The target is a putative Fis-like DNA-binding protein from Xanthomonadales.

Target sequence: MSVAPSLDRSPEPTRSESTLRDAAVRVVRRYLQDLNGTECNDLYSLMLRQVERPVLEEALRHCAGNLTRTSELLGMNRATLRKKLDELGITH

Starting minibinder sequence: GAEALLERLQSLIDTAQPISIEEFTRLARRAVEAGRQERDPARKKRFVHLLHQLIAMHLLAQPDNEAIYEELRRQVHEVAAQ

In silico complex, binder last:
């Protein structure tokens, strides 16, 4: 009779840095604590800009600057893409 | 001056411009000191607000080095309490 392995827990990743999910939870929680009841109308945009900018930059690079192709890749219309690039100050 | 620094902070926040942890730390320390010295309550409030935003977005972008962010948050709270 052999000894059966009793472990069914997957190894956790080595934690030399935070995951994106963990960082988002921590940042939002701390930011809301720091506001301490002060009105806030920019939390969503503030947080999502950090991901949106590199996504737009890499999609644009992949498409060699072609806005029509980039907009199709991203699943947004060209006018919306152009507005976002302008607001973020991304050269196109 | 103080206005130029506020404008720079606002621009970095609005564009999500990536900056290194070294540049962030230097900029945040300058902004904390400027807020500490500021005598106009509205401008001091603006420094505090923009610093909270800058720290939050930079921590999200570069989540390592949490001790730096904790210390800066503490300093911003002290400026706000003046």
């Amino acid at each position: 009779m052999s000894v059966a392995p009793s472990l069914d827990r997957s190894p956790e990743p080595t934690r030399s840095e935070s995951t994106l999910r963990d960082a988002a939870v921590r940042v939002v929680r701390r930011y809301l604590q720091d506001l301490n009841g002060t009105e806030c109308n920019d939390l969503y945009s503030l947080m999502l800009r950090q991901v949106e900018r590199p996504v737009l930059e890499e999609a644009l690079r992949h498409c060699a600057g072609n806005l029509t192709r980039t907009s199709e890749l991203l699943g947004m219309n060209r006018a919306t893409l152009r507005k976002k690039l302008d607001e973020l100050g991304i050269t196109h | 001056g103080a206005e130029a620094l506020l404008e720079r902070l606002q621009s970095l926040i609005d564009t999500a411009q990536p900056i290194s942890i070294e540049e962030f730390t230097r900029l945040a320390r300058r902004a904390v000191e400027a807020g500490r010295q500021e005598r106009d309550p509205a401008r001091k409030k603006r420094f505090v607000h923009l610093l909270h935003q800058l720290i939050a977005m930079h921590l999200l972008a570069q989540p390592d080095n949490e001790a730096i962010y904790e210390e800066l948050r503490r300093q911003v709270h002290e400026v706000a309490a003046q």

All structures and binding effects described here come from computational prediction, not from measurement.

The first design replaces P with W at position 63 of the starting binder and is expected to be a weaker binder. P63 sits in a loop and only grazes the target's S18 and R26. With tryptophan there, the complex cannot be modelled reliably, so there are no new contacts to interpret. The starting sequence remains the template, the best design so far on which the next is built.

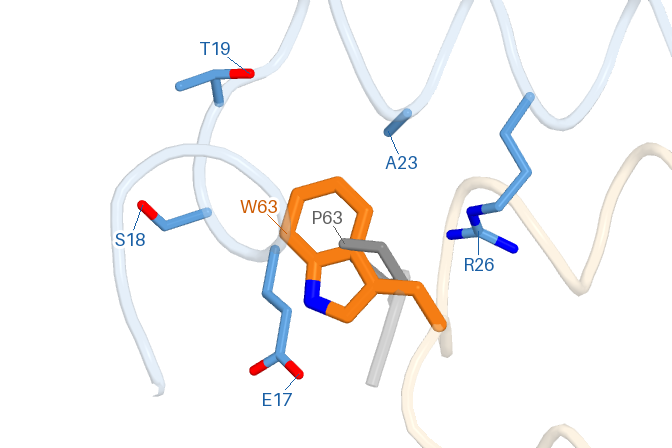
P to W at position 63 near target S18 and R26, with the old side chain gray, the new one orange and target residues blue. These views use one predicted model apiece and draw its polar contacts as dashes; the discussion ignores those that don't recur across predictions.

Q to K at position 53, in helix 3, is expected to give a stronger binder. Both side chains rest against target Y31 and L46, but lysine turns a hydrogen bond with target D42 into a salt bridge, and this charge pairing probably accounts for the gain. Binder M57 also picks up a backbone hydrogen bond to target Q50. K53 joins the template.

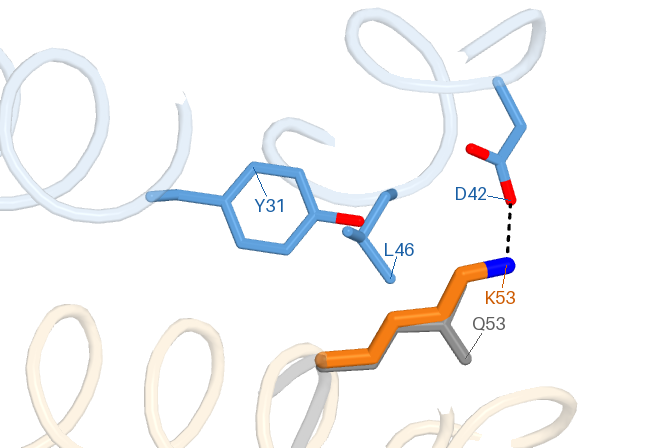
Q to K at position 53, with target Y31, D42 and L46.

With L to Q at position 59, also in helix 3, the design is expected to be a much stronger binder. The contacts do not explain why: glutamine lies against target V27 as leucine does, and binder E66 loses its salt bridge to target R30. This design becomes the template.

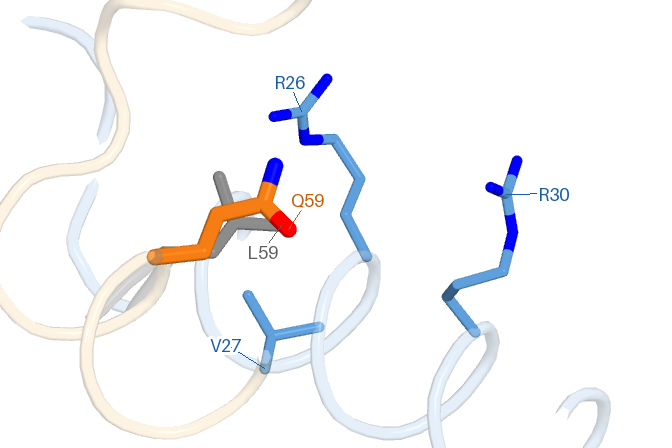
L to Q at position 59, with target R26, V27 and R30.

The next design pairs A to V at position 56 with E to L at position 66, and is expected to be a much weaker binder. A56, in helix 3, sits against target Y31, while valine also reaches target C40 and L46. In helix 4, position 66 trades a salt bridge with target R26 for contact with target D34. The binder shifts, and its H52 leaves target Y31 and D34. Valine may be too bulky here, but this design cannot separate the two replacements. Neither is kept.

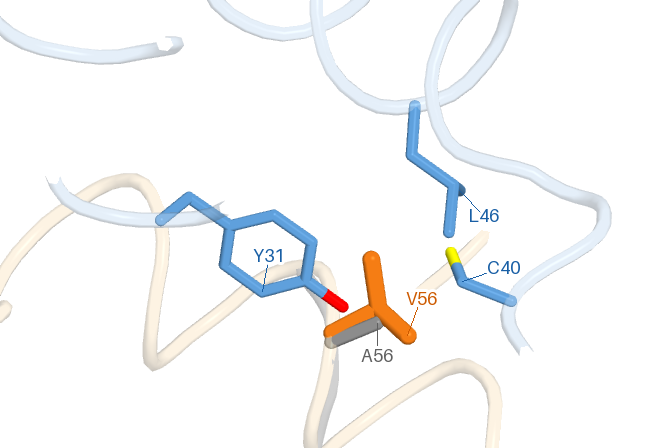
A to V at position 56, with target Y31, C40 and L46 and the old binder overlaid on the new pose.

L to F at position 60 together with H to R at position 77 is expected to make a weaker binder. L60, in helix 3, fills a largely nonpolar patch of target A23, A24, V27, M47 and Q50, and phenylalanine extends this to L20 and V51. In helix 4, H77 leans on target D34 and hydrogen bonds to it, whereas arginine hardly reaches it despite the opposite charge. Either crowding by the ring or the lost hydrogen bond could be responsible. The template stands.

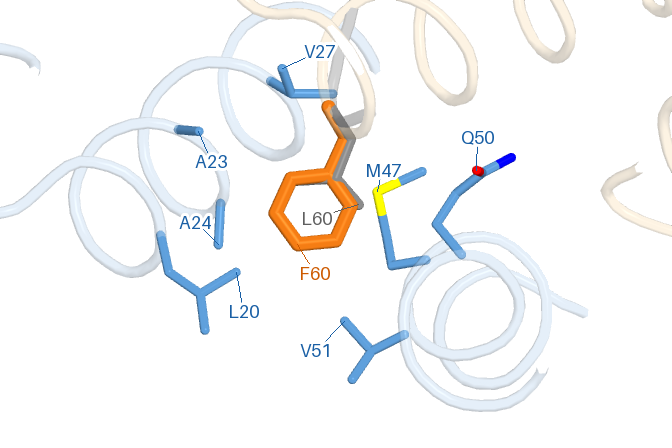
L to F at position 60, among target L20, A23, A24, V27, M47, Q50 and V51.

A design with D to S at position 64 and E to L at position 66 is expected to bind about as well as the template. Loop position 64 has no lasting target contact with either residue, and L66 gives up the salt bridge to target R26. Since L66 is tolerated here, V56 looks the likelier cause of the earlier large loss. Both replacements are left behind.

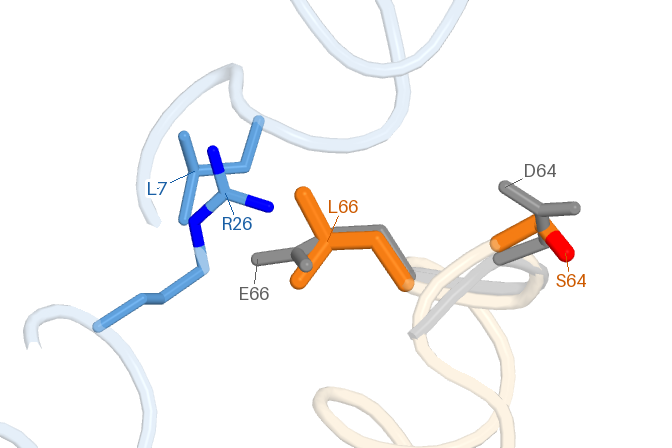
E to L at position 66 and D to S at position 64, with target L7 and R26 and the old binder overlaid on the new pose.

Combining D to S at position 14 with E to K at position 66 leaves expected binding about the same. In helix 1, aspartate and serine alike only brush target R49, E87 and L88. K66 makes no consistent contact, which again suggests that the salt bridge to target R26 is dispensable. The template is unchanged.

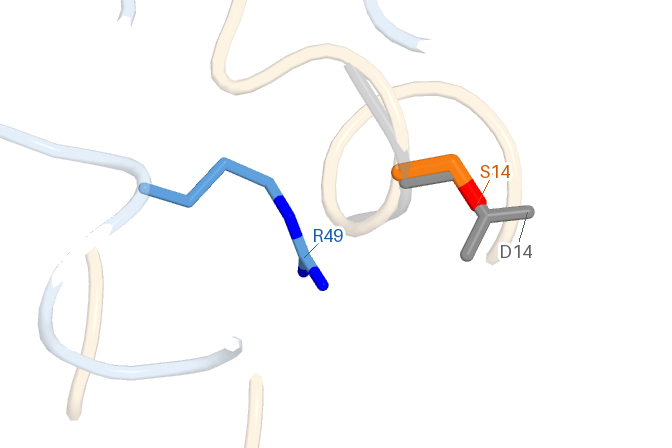
D to S at position 14, beside target R49.

Replacing L with P at position 60 is expected to produce a much weaker binder. Leucine's contacts across the nonpolar patch give way to a backbone hydrogen bond with target R30. The binder settles in a different position, with its M57 parted from target L46 and Q50 and its Q59 from target V27. Proline probably both underfills the patch and distorts helix 3, and new contacts elsewhere do not compensate. L60 stays.

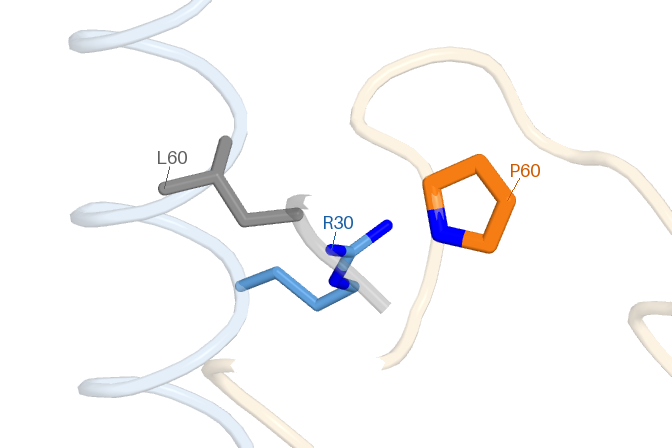
L to P at position 60, with target R30 and the old binder overlaid on the new pose.

The design carrying H to F at position 52 and M to A at position 57, both in helix 3, is expected to be a stronger binder. F52 keeps histidine's contacts with target Y31 and D34, and its less polar ring may suit the tyrosine better. A57 still touches target Q50 but loses the backbone hydrogen bond to it and the contact with target L46. Elsewhere, binder D14 gains a backbone hydrogen bond to target R49, and binder E66 loses its salt bridge to target R26. Neither replacement can be credited alone, and both enter the template.

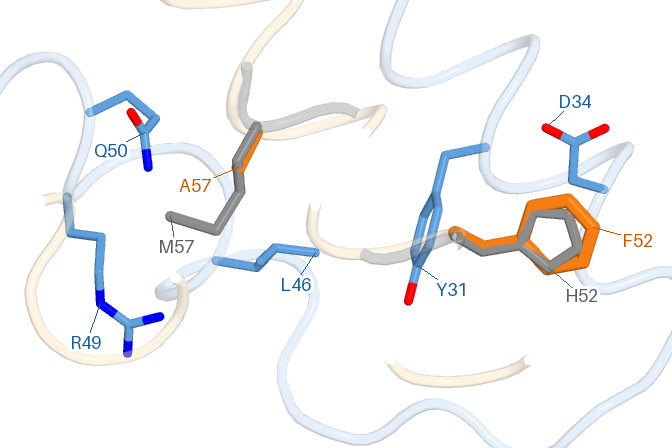
M to A at position 57 and H to F at position 52, with target Y31, D34, L46 and Q50.

D to L at position 64 is expected to yield a weaker binder. It removes a negative charge close to target E17, which might seem helpful, but leucine only skims target S18, and binder Q17 loses a hydrogen bond to target R53. A greasy side chain may be poorly suited to a loop with little to bury it against. The template keeps D64.

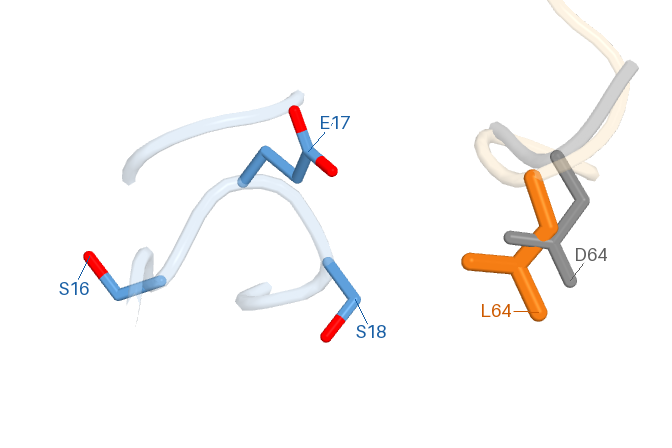
D to L at position 64, near target S16, E17 and S18.

With A to W at position 16 and A to L at position 57, the design is expected to be a much weaker binder. Loop residue A16 nestles against target R49, Q50 and R53, and tryptophan adds target L88, while L57 adds target L46. However, binder T15 loses its own contact with L88, and binder Q17 its hydrogen bond to R53. The large ring may displace its neighbours, though its effect is not isolated. Both replacements are dropped.

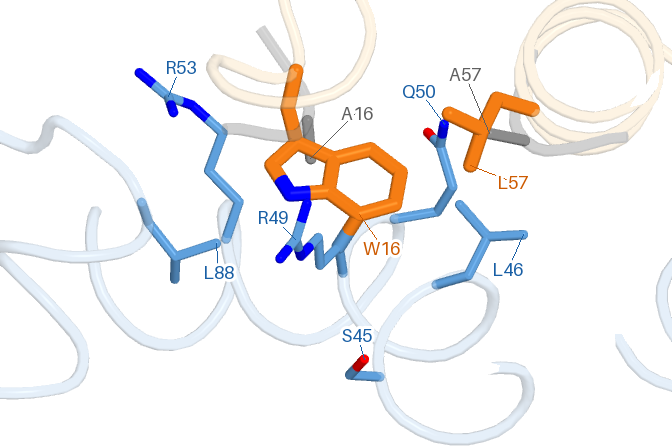
A to W at position 16 and A to L at position 57, with target L46, R49, Q50, R53 and L88.

D to E at position 14 is expected to make little difference to binding. Glutamate keeps the charge but lacks the backbone hydrogen bond to target R49, making only glancing contact with R49, E87 and L88. That bond appears to matter little, and D14 remains.

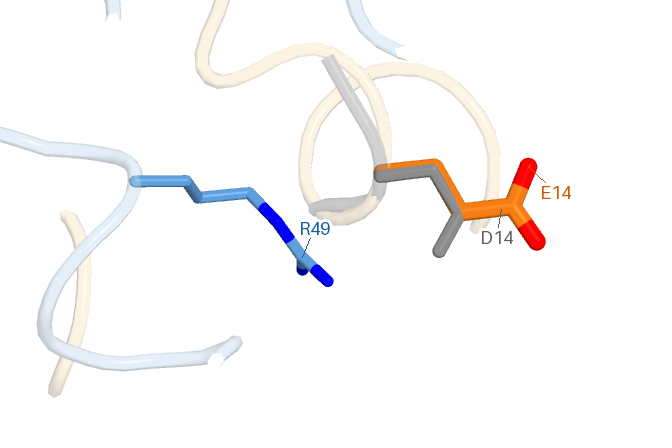
D to E at position 14, beside target R49.

Making F to Q at position 52 alongside Q to R at position 59 is expected to give a much weaker binder. Q52 scarcely meets target Y31 and D34, where phenylalanine sits closely, and binder H77 no longer rests on D34. R59 still contacts target V27 but brings a positive charge near target R30. Lost aromatic packing and repulsion could both contribute, and the template takes neither replacement.

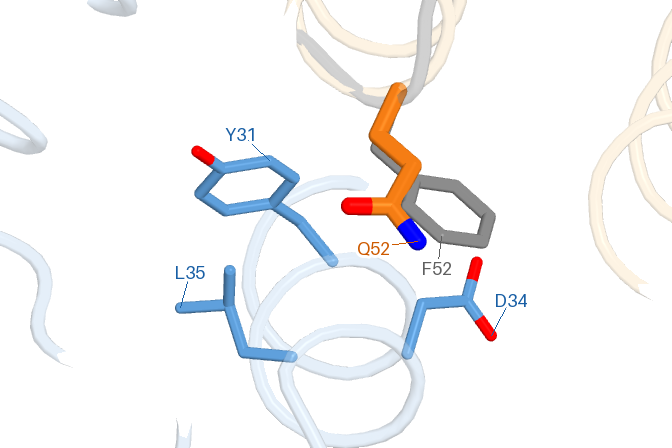
F to Q at position 52, with target Y31, D34 and L35.

After A to Q at position 57, the design is expected to be a comparable binder. Glutamine keeps the contact with target Q50, lies against target L46 and hydrogen bonds to its backbone. These additions bring no clear benefit, so A57 is retained.

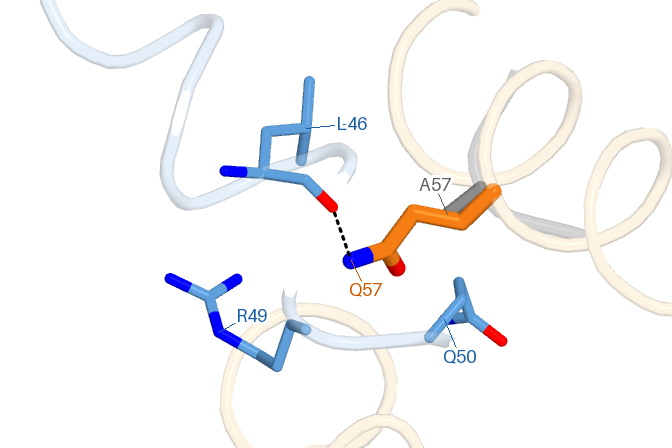
A to Q at position 57, with target L46, R49 and Q50.

Q to A at position 59 is expected to leave binding much as it is. Alanine largely withdraws from target V27, while binder E66 regains salt bridges to target R26 and R30. These changes may offset each other, or the earlier gain here may owe more to removing leucine than to adding glutamine. The template keeps Q59.

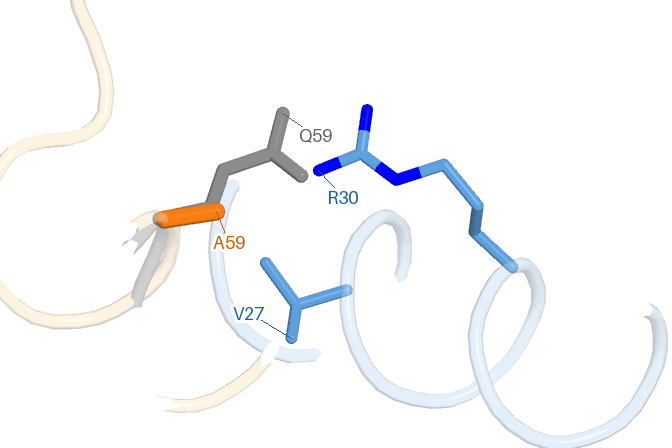
Q to A at position 59, with target V27 and R30.

A design with K to Y at position 53 and L to T at position 60 is expected to be a much weaker binder. No dependable model of the complex emerges. Tyrosine lacks the charge that pairs with target D42, and threonine is smaller and more polar than the leucine in the nonpolar patch, so either or both could be responsible. Neither is carried forward.

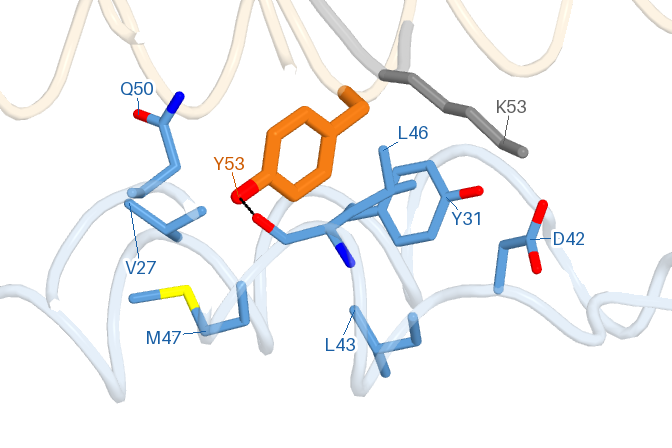
K to Y at position 53, with target Y31, D42, L43 and L46.

D to H at position 64 is expected to give a binder on a par with the template. Histidine removes the negative charge near target E17 and makes only slight contact with target S16. Aspartate, serine and histidine all fare similarly here while leucine does worse, which suggests that staying polar matters more than charge in this loop. D64 is kept.

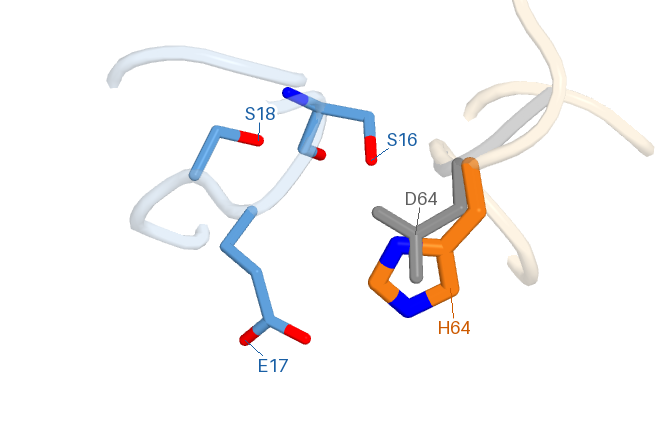
D to H at position 64, near target S16, E17 and S18.

Replacing P with D at position 63 is expected to make a weaker binder. In this template, proline contacts target A23, and aspartate keeps that contact while adding a salt bridge to target R26, so the contacts do not account for the loss. Since tryptophan also fares worse here, proline's rigidity may help shape the loop. P63 stays.

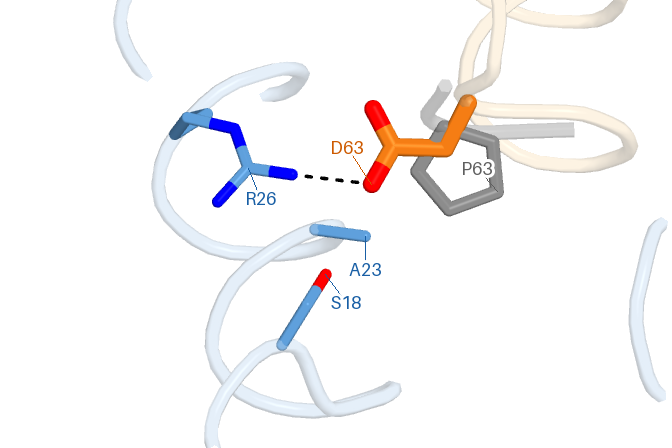
P to D at position 63, with target S18, A23 and R26.

The best design overall carries H to F at position 52, Q to K at position 53, M to A at position 57 and L to Q at position 59. It is expected to be a much stronger binder than the starting design, and its interface is modelled with confidence.

Final sequence: GAEALLERLQSLIDTAQPISIEEFTRLARRAVEAGRQERDPARKKRFVHLLFKLIAAHQLAQPDNEAIYEELRRQVHEVAAQ

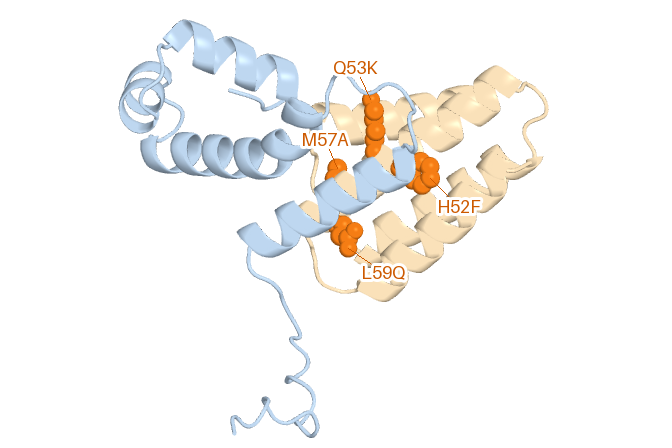
The whole final complex, with the target pale blue, the binder pale orange and the side chains that differ from the start as orange spheres.

Against this target, the predictions favor an interface centred on binder helix 3. It has leucine at position 60 in the nonpolar patch, lysine at 53 paired with target D42, and probably an aromatic ring at 52 and a small residue at 56 against target Y31. Glutamine or alanine suits both 57 and 59, and proline is preferred at loop position 63. On one flank, binder residues 13 to 18 meet target R49 and R53, partly through backbone hydrogen bonds, with a small side chain apparently best at 16. On the other, binder E70 pairs with target R30, while binder R73 and H77 engage target D34. Positions 14 and 66 accept a range of side chains.

The predictions disfavor proline at 60, leucine at 59 or 64, and tryptophan or aspartate at 63. Paired replacements also caution, less firmly, against extra bulk at 16 or 56, phenylalanine or threonine at 60, and a positive charge at 59 beside target R30. An added contact or salt bridge is not by itself a reason to expect a stronger binder.